The target is an alkyl hydroperoxide reductase / thiol specific antioxidant / Mal allergen protein from Pseudomonadota.

Target sequence: MADVQTDDSAAMRPARQSRQSEIDAELALGAAAAVASNALRAGSRAPLFTLSDRAGRRVSLDELLSAGPVVLHFFRGGWCTFAESSLADFAAGYEDVLALGASAVAIAPPCGSAVQRASGHLRELLDVDLQVARAYGVAFELPLRLRATYERLGYTRPAASEASRWLVPIPATFVLDRDGGAALVHVDVDYRKSLDIESLLRALKALQARHATGLHAMRERPGRSL

Starting nanobody, numbered sequentially along the chain: QVQLQESGGGLVQAGGSLRLSCAASGRIASRLSMGWFRQAPGKEREFVATVNPNGGNTVYADFVKGRFTLSRDNAKNMVYLQMNSLKPEDTAVYYCGATSWPLGYTSEEDYDYWGQGTQVTVSS

The predicted pose of the binder on its target:
């Protein structure tokens, strides 16, 4: 099956597909933007959860928080090239996140392909029904006009027995402090753009500095002798 | 680049004690859960004990509970396995392992970094 066509034919098809891809992205953006105000707000306590990774290990948010701040990064799934690119960028910054005292996980619905991280790498948690994405307010109903297109890309509807909805994650990054409070909320209603890793790291540095200042202030308080 | 170096193995008589040490180096070493596994000849590597990065949560295998104590010195990025009341069945190569997960996992598959191992031999 040769992919070699005439240059005019190949050029015309990619250009037409690119225009349709931009129209599709604007429709998805509009649908995501319509519900983005439902996202968990900074200062709010994050919903707890337990999800499985690809190896079947159960991971709970409260256990992660006991070890320090937690970064949650919601992705659309492996069927989306923008989501894969964003995941790769986030994974490349993972050790910097750890060095700043936080842990990090990526969250997406199951799909046919996954990135496995073995050593010192970000792990993906499987959000089977988008139950966690919904609890965080970062899920939208896929417009009817996009359903066939997304299925061709590899999107599958959530498979849970109760779900018959066409849910898609809104890409988002949450930084949670140890008490479960959301210190940073970043929602990407345009899935073609993502939070850059340096902005994430600046937020973590600010959180770390606040912790250090709090500890310093406690040391400066006069102690009582008994 | 995380590196783990075990020390403290050796030959000891039954009923005796040994203290194993594992030094972790690297930029993220202080953020890793660290633990011990062991492997007797012809057997699979088995979980012994693990401790989270802040030293507050320690998990032990049932077979060593009460005899072994795992502790952590965060300033030095060191973990210590104090092994008391040693038995000949404790003879094995002891491996230090570390994982970027903050949870104390008990499966070797969840550990990302390994030392080269240190031999512990308990004579009867």

None of these binders has been made or assayed; all structures and binding effects are predictions.

The first candidate combines Ile28Asp in CDR1 with Asn54Lys in CDR2, and its predicted affinity is far lower than the starting design's. Ile28 lies against target Glu95, Leu98 and Ala99, while Asn54 only grazes target Ser66. No reliable pose emerges. A carboxylate beside Glu95 is a plausible cause, but the mutations are not separated.

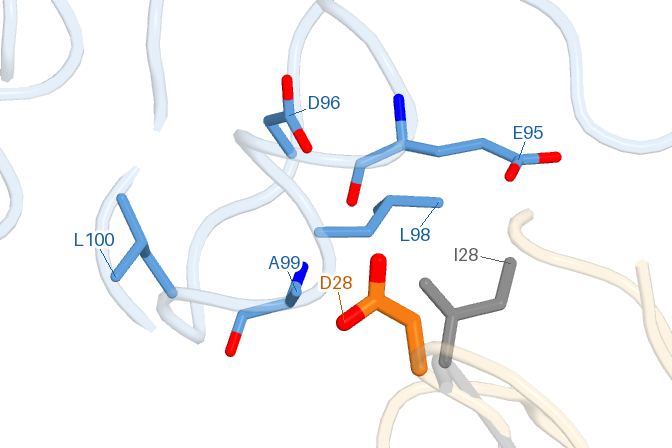
Ile28Asp laid onto the earlier pose, with the old side chain gray, the new one orange, and target residues including Glu95, Leu98 and Ala99 blue. These views use one predicted model apiece and draw its polar contacts as dashes; the description keeps to bonds found in a majority of the models.

Ser100Trp with Ser107Asp, both in CDR3, is predicted to be advantageous, and this candidate becomes the incumbent, the design that further mutations build on. Ser100 hydrogen-bonds to target Tyr94, whereas the indole spreads across Tyr94, Glu95, Leu98 and His121. Binder Arg27 gains packing and a salt bridge with target Glu95, and binder Arg31 a hydrogen bond to the target's Ala99 backbone. Either residue at 107 merely brushes target Arg57, so tryptophan seems the likelier contributor, though it is not tested alone.

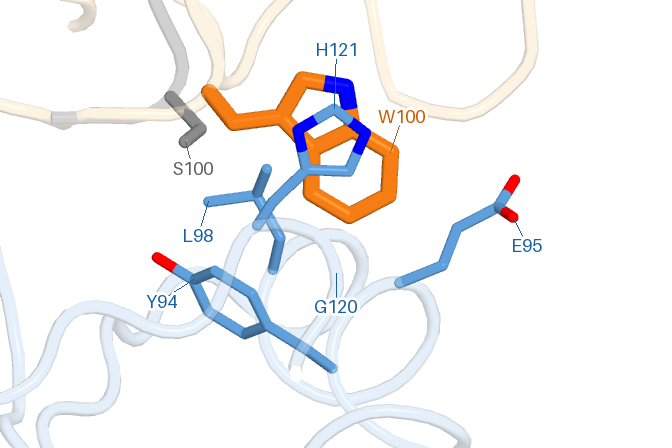
Ser100Trp beside target Tyr94, Glu95, Leu98 and His121.

Trp100Ile is computed to be strongly unfavorable. It removes the ring that covers target Tyr94, Glu95, Leu98 and His121, and the binder can no longer be placed with confidence. Since the smaller serine supports a pose, isoleucine's branching next to the backbone may matter as well as the lost surface.

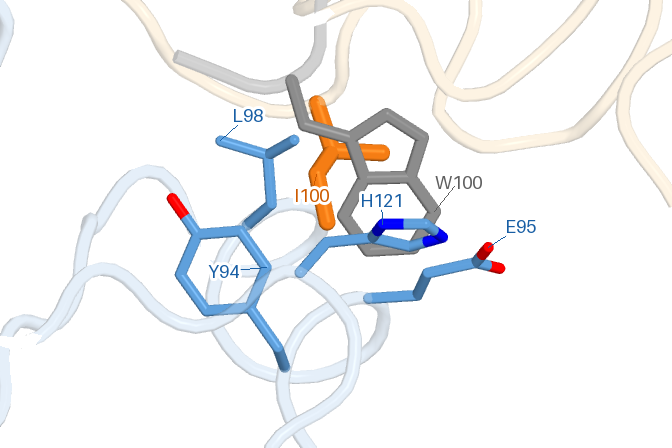
Trp100Ile with target Tyr94, Glu95, Leu98 and His121.

With Asp112Glu in CDR3, predicted affinity is lower. Both acids touch target His121 and hydrogen-bond to it, so the contacts do not explain the cost of the extra methylene.

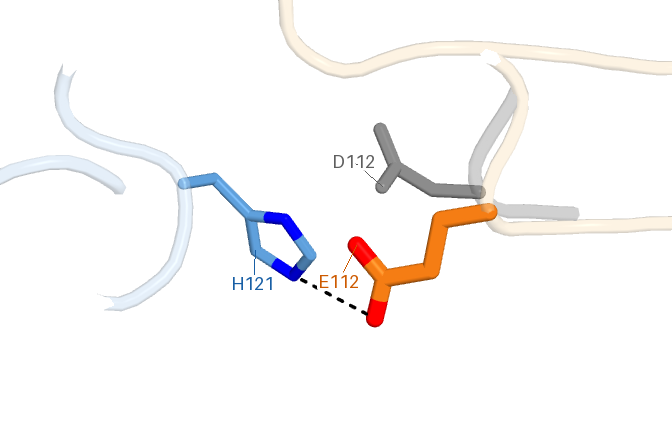
Asp112Glu next to target His121.

Pro102Trp in CDR3 is predicted to be severely damaging. Proline sits against target Ala67 and Ser103; tryptophan meets Glu63 instead. Binder Trp101 loses target Leu64, and binder Arg31 moves its hydrogen bond from the target's Ala99 backbone to that of Gly101. The bulky ring probably cannot occupy proline's place and disturbs the neighboring fit.

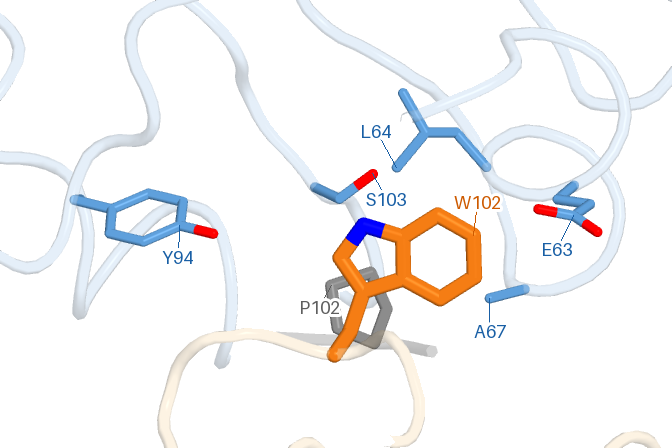
Pro102Trp among target Glu63, Leu64, Ala67 and Ser103.

Pairing Trp100Ser with Leu103Ser in CDR3 gives much lower predicted affinity. The candidate gives up both the indole on the target's Tyr94 patch and the leucine resting on target Glu63 and Leu64, and has no dependable pose. Shedding so much nonpolar surface is a likely reason, with each mutation's share unknown.

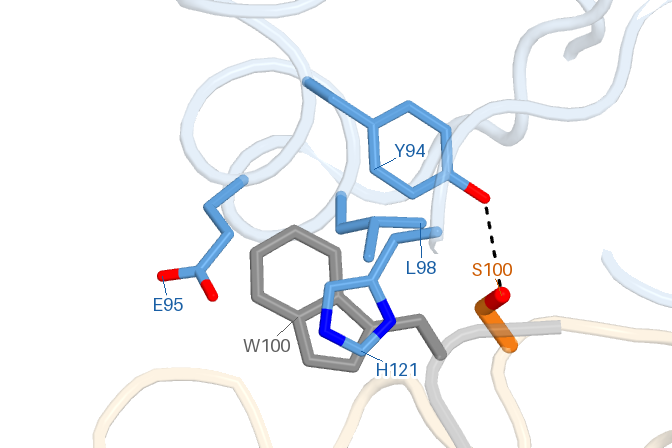
Trp100Ser facing target Tyr94, Glu95, Leu98 and His121.

Trp100Leu together with Tyr105Trp in CDR3 is predicted to be tolerated, about level with the incumbent, which stays. Leu100 keeps target Leu98 and His121 and hydrogen-bonds to Tyr94 through its own backbone. Binder position 105 keeps target Arg57 and trades Arg123 for Val59, while binder Arg27 and Arg31 lose some contacts. Leucine, branching farther out than isoleucine, may fit adequately, although Trp105 could be masking a loss.

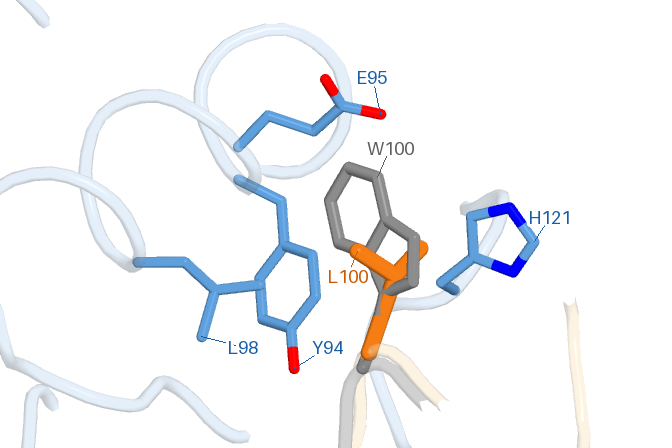
Trp100Leu alongside target Tyr94, Glu95, Leu98 and His121.

For Ile28Lys, predicted affinity is far lower. Isoleucine's contacts with target Glu95, Leu98 and Ala99 give way to an uncertain placement. Lysine might seem a match for the nearby acids, but this result and the Asp28 candidate suggest that the site prefers a nonpolar group to either charge.

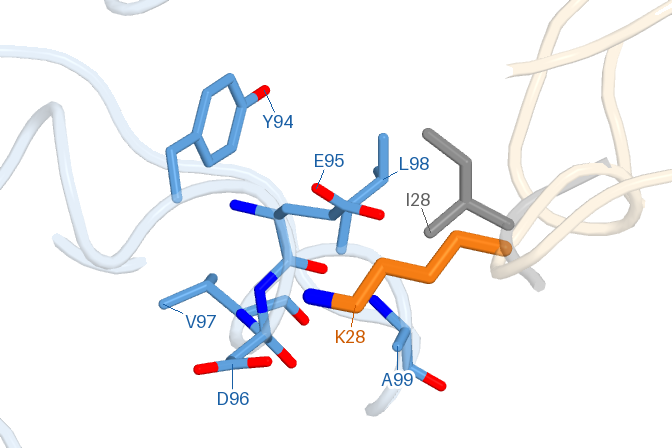
Ile28Lys laid onto the earlier pose, near target Glu95, Asp96, Leu98 and Ala99.

The combination of Pro102Glu and Asp112Tyr is computed to be highly unfavorable. It puts a charge where proline meets target Ala67 and Ser103, and replaces the acid bonded to target His121 with a large ring. Either could be responsible, and there is no trustworthy complex to inspect.

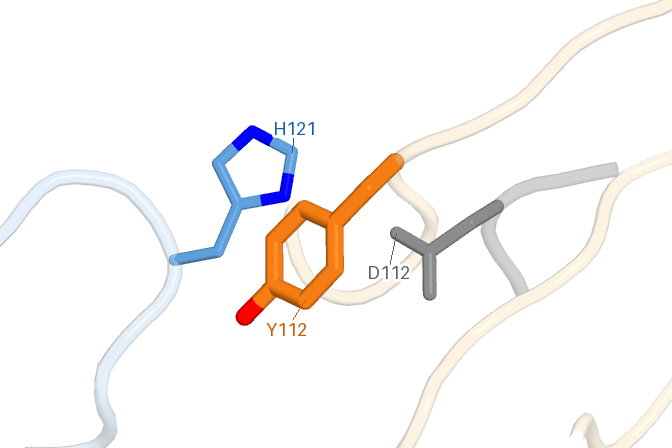
Asp112Tyr beside target His121.

Pro102Leu with Asp107Asn has far lower predicted affinity. No convincing pose results. Binder Asp107 scarcely reaches target Arg57, so suspicion falls on losing the proline against target Ala67 and Ser103. Leucine is also nonpolar, which hints that proline's compact shape or backbone constraint is what counts.

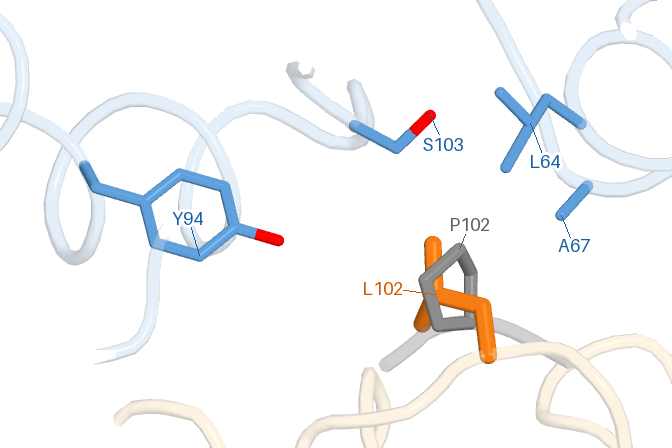
Pro102Leu with target Leu64, Ala67, Tyr94 and Ser103.

A candidate carrying Leu32Glu in CDR1 and Leu103Ile is computed to be very unfavorable. In the incumbent, Leu32 skims target Leu98 and Leu103 leans on target Glu63 and Leu64; the candidate's pose is unresolved. A charge near a nonpolar patch and altered branching in CDR3 are both possible causes.

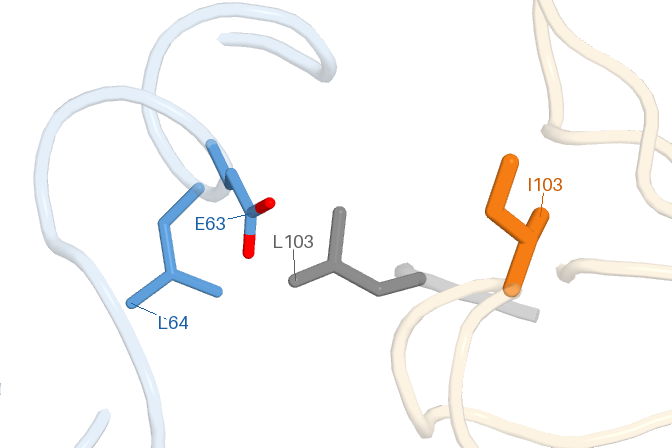
Leu103Ile laid onto the earlier pose, by target Glu63 and Leu64.

On its own, Leu103Asn is predicted to be severely damaging. Asparagine is close to leucine in size, yet no reliable complex forms in the model. The spot on target Glu63 and Leu64 appears to need a hydrocarbon side chain.

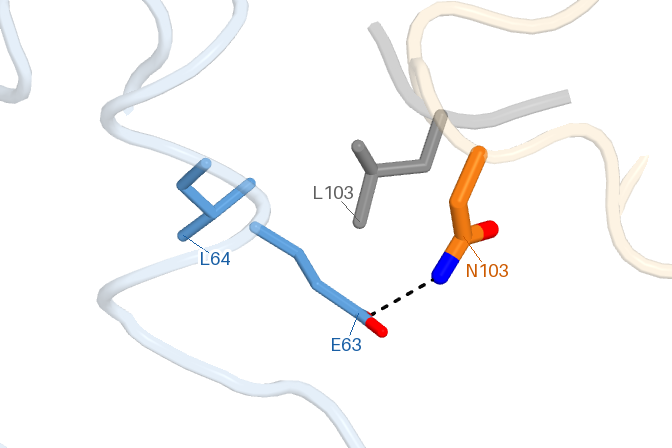
Leu103Asn next to target Glu63 and Leu64.

Ile28Thr lowers predicted affinity. Threonine retains target Glu95 and Ala99 but not Leu98, and binder Asn54 loses a hydrogen bond to the target's Ser66 backbone. The penalty is milder than in the candidates with a charge here, perhaps because threonine keeps isoleucine's branched shape and some of its nonpolar surface.

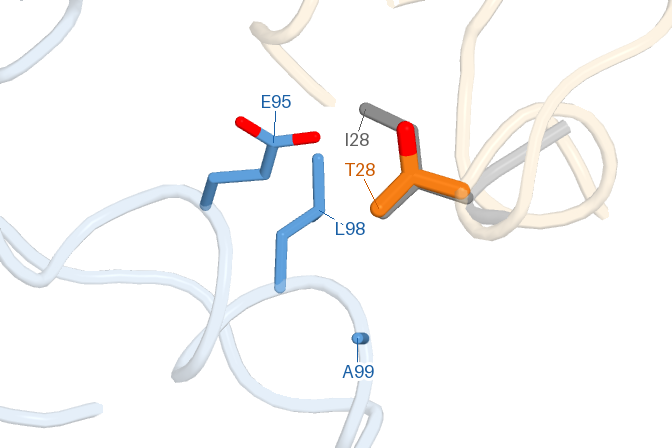
Ile28Thr with target Glu95, Leu98 and Ala99.

Predicted affinity is much lower with Leu103Gln. Leucine's packing against target Glu63 and Leu64 is replaced by no credible pose. Glutamine reaches farther than asparagine and fares similarly, which points to polarity more than length.

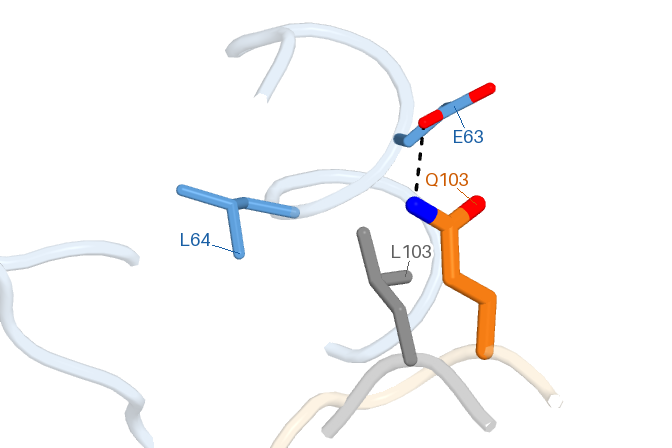
Leu103Gln facing target Glu63 and Leu64.

Arg31Ile in CDR1 plus Leu103Phe is predicted to be highly damaging. Binder Arg31 lies along target Leu98 and Gly101 and hydrogen-bonds to the Ala99 backbone, which an isoleucine side chain cannot do. Phenylalanine stays nonpolar but may crowd target Glu63 and Leu64. The pose is uncertain, and neither effect is isolated.

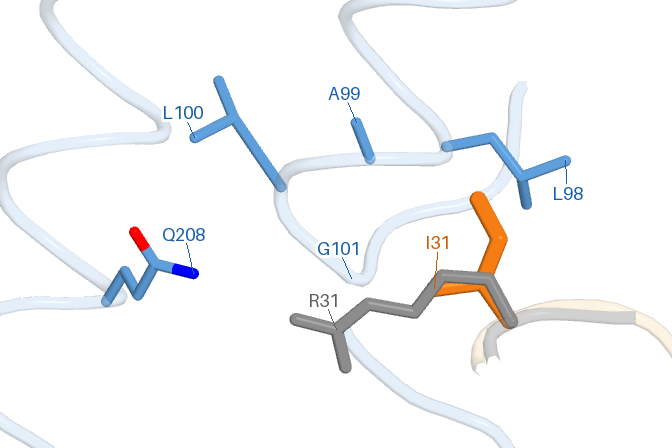
Arg31Ile laid onto the earlier pose, near target Leu98, Ala99 and Gly101.

Tyr105Asp is computed to be favorable, and this candidate becomes the incumbent. Tyrosine rests against target Arg57 and Arg123, whereas aspartate forms salt bridges with both. Binder Arg31 adds packing on target Ala99, and binder Asn54 loses its bond to the target's Ser66 backbone. The paired arginines appear better served by a negative charge than by an aromatic ring.

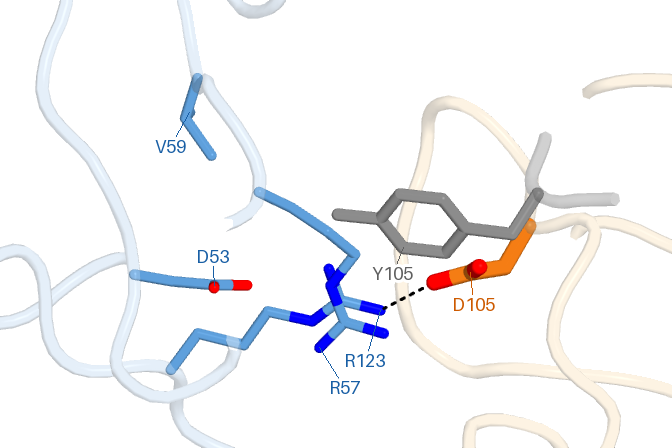
Tyr105Asp among target Asp53, Arg57, Val59 and Arg123.

The best design overall carries Ser100Trp, Tyr105Asp and Ser107Asp. Its predicted affinity is far higher than the starting design's, and its interface is modelled with confidence.

Final sequence: QVQLQESGGGLVQAGGSLRLSCAASGRIASRLSMGWFRQAPGKEREFVATVNPNGGNTVYADFVKGRFTLSRDNAKNMVYLQMNSLKPEDTAVYYCGATWWPLGDTDEEDYDYWGQGTQVTVSS

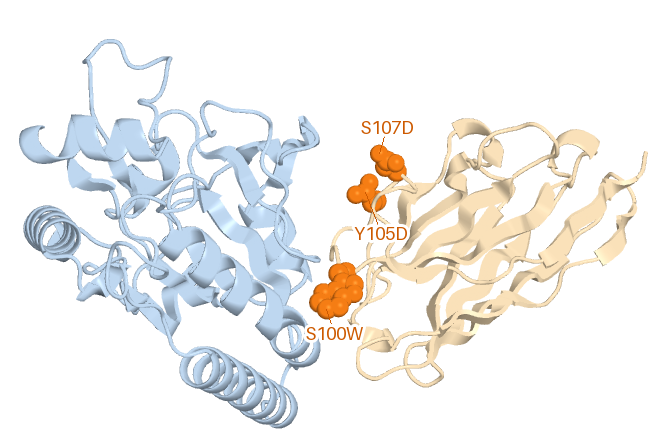
The final complex, with the target pale blue, the binder pale orange, and side chains that differ from the start as orange spheres.

The predictions favor a binder with a nonpolar CDR3 core. Trp100 covers target Tyr94, Glu95, Leu98 and His121, with leucine tolerated there in the company of Trp105. Trp101, never varied, lies on target Val59, Leu64, Val105 and Arg123. Pro102 meets target Ser103, and Leu103 meets target Glu63 and Leu64. In CDR1, nonpolar Ile28 sits on target Glu95 and Ala99, while Arg31 bonds to the target's Ala99 backbone.

Around that core they favor complementary polar groups: binder Asp105 for target Arg57 and Arg123, and binder Asp112, in preference to glutamate, for target His121. Binder Asp110 and Arg27, also never varied, form salt bridges with target Arg57 and with target Glu95 and Asp96, respectively. The predictions argue against charged or polar residues at binder position 28, isoleucine at 100, replacing the proline at 102, and polar side chains at 103.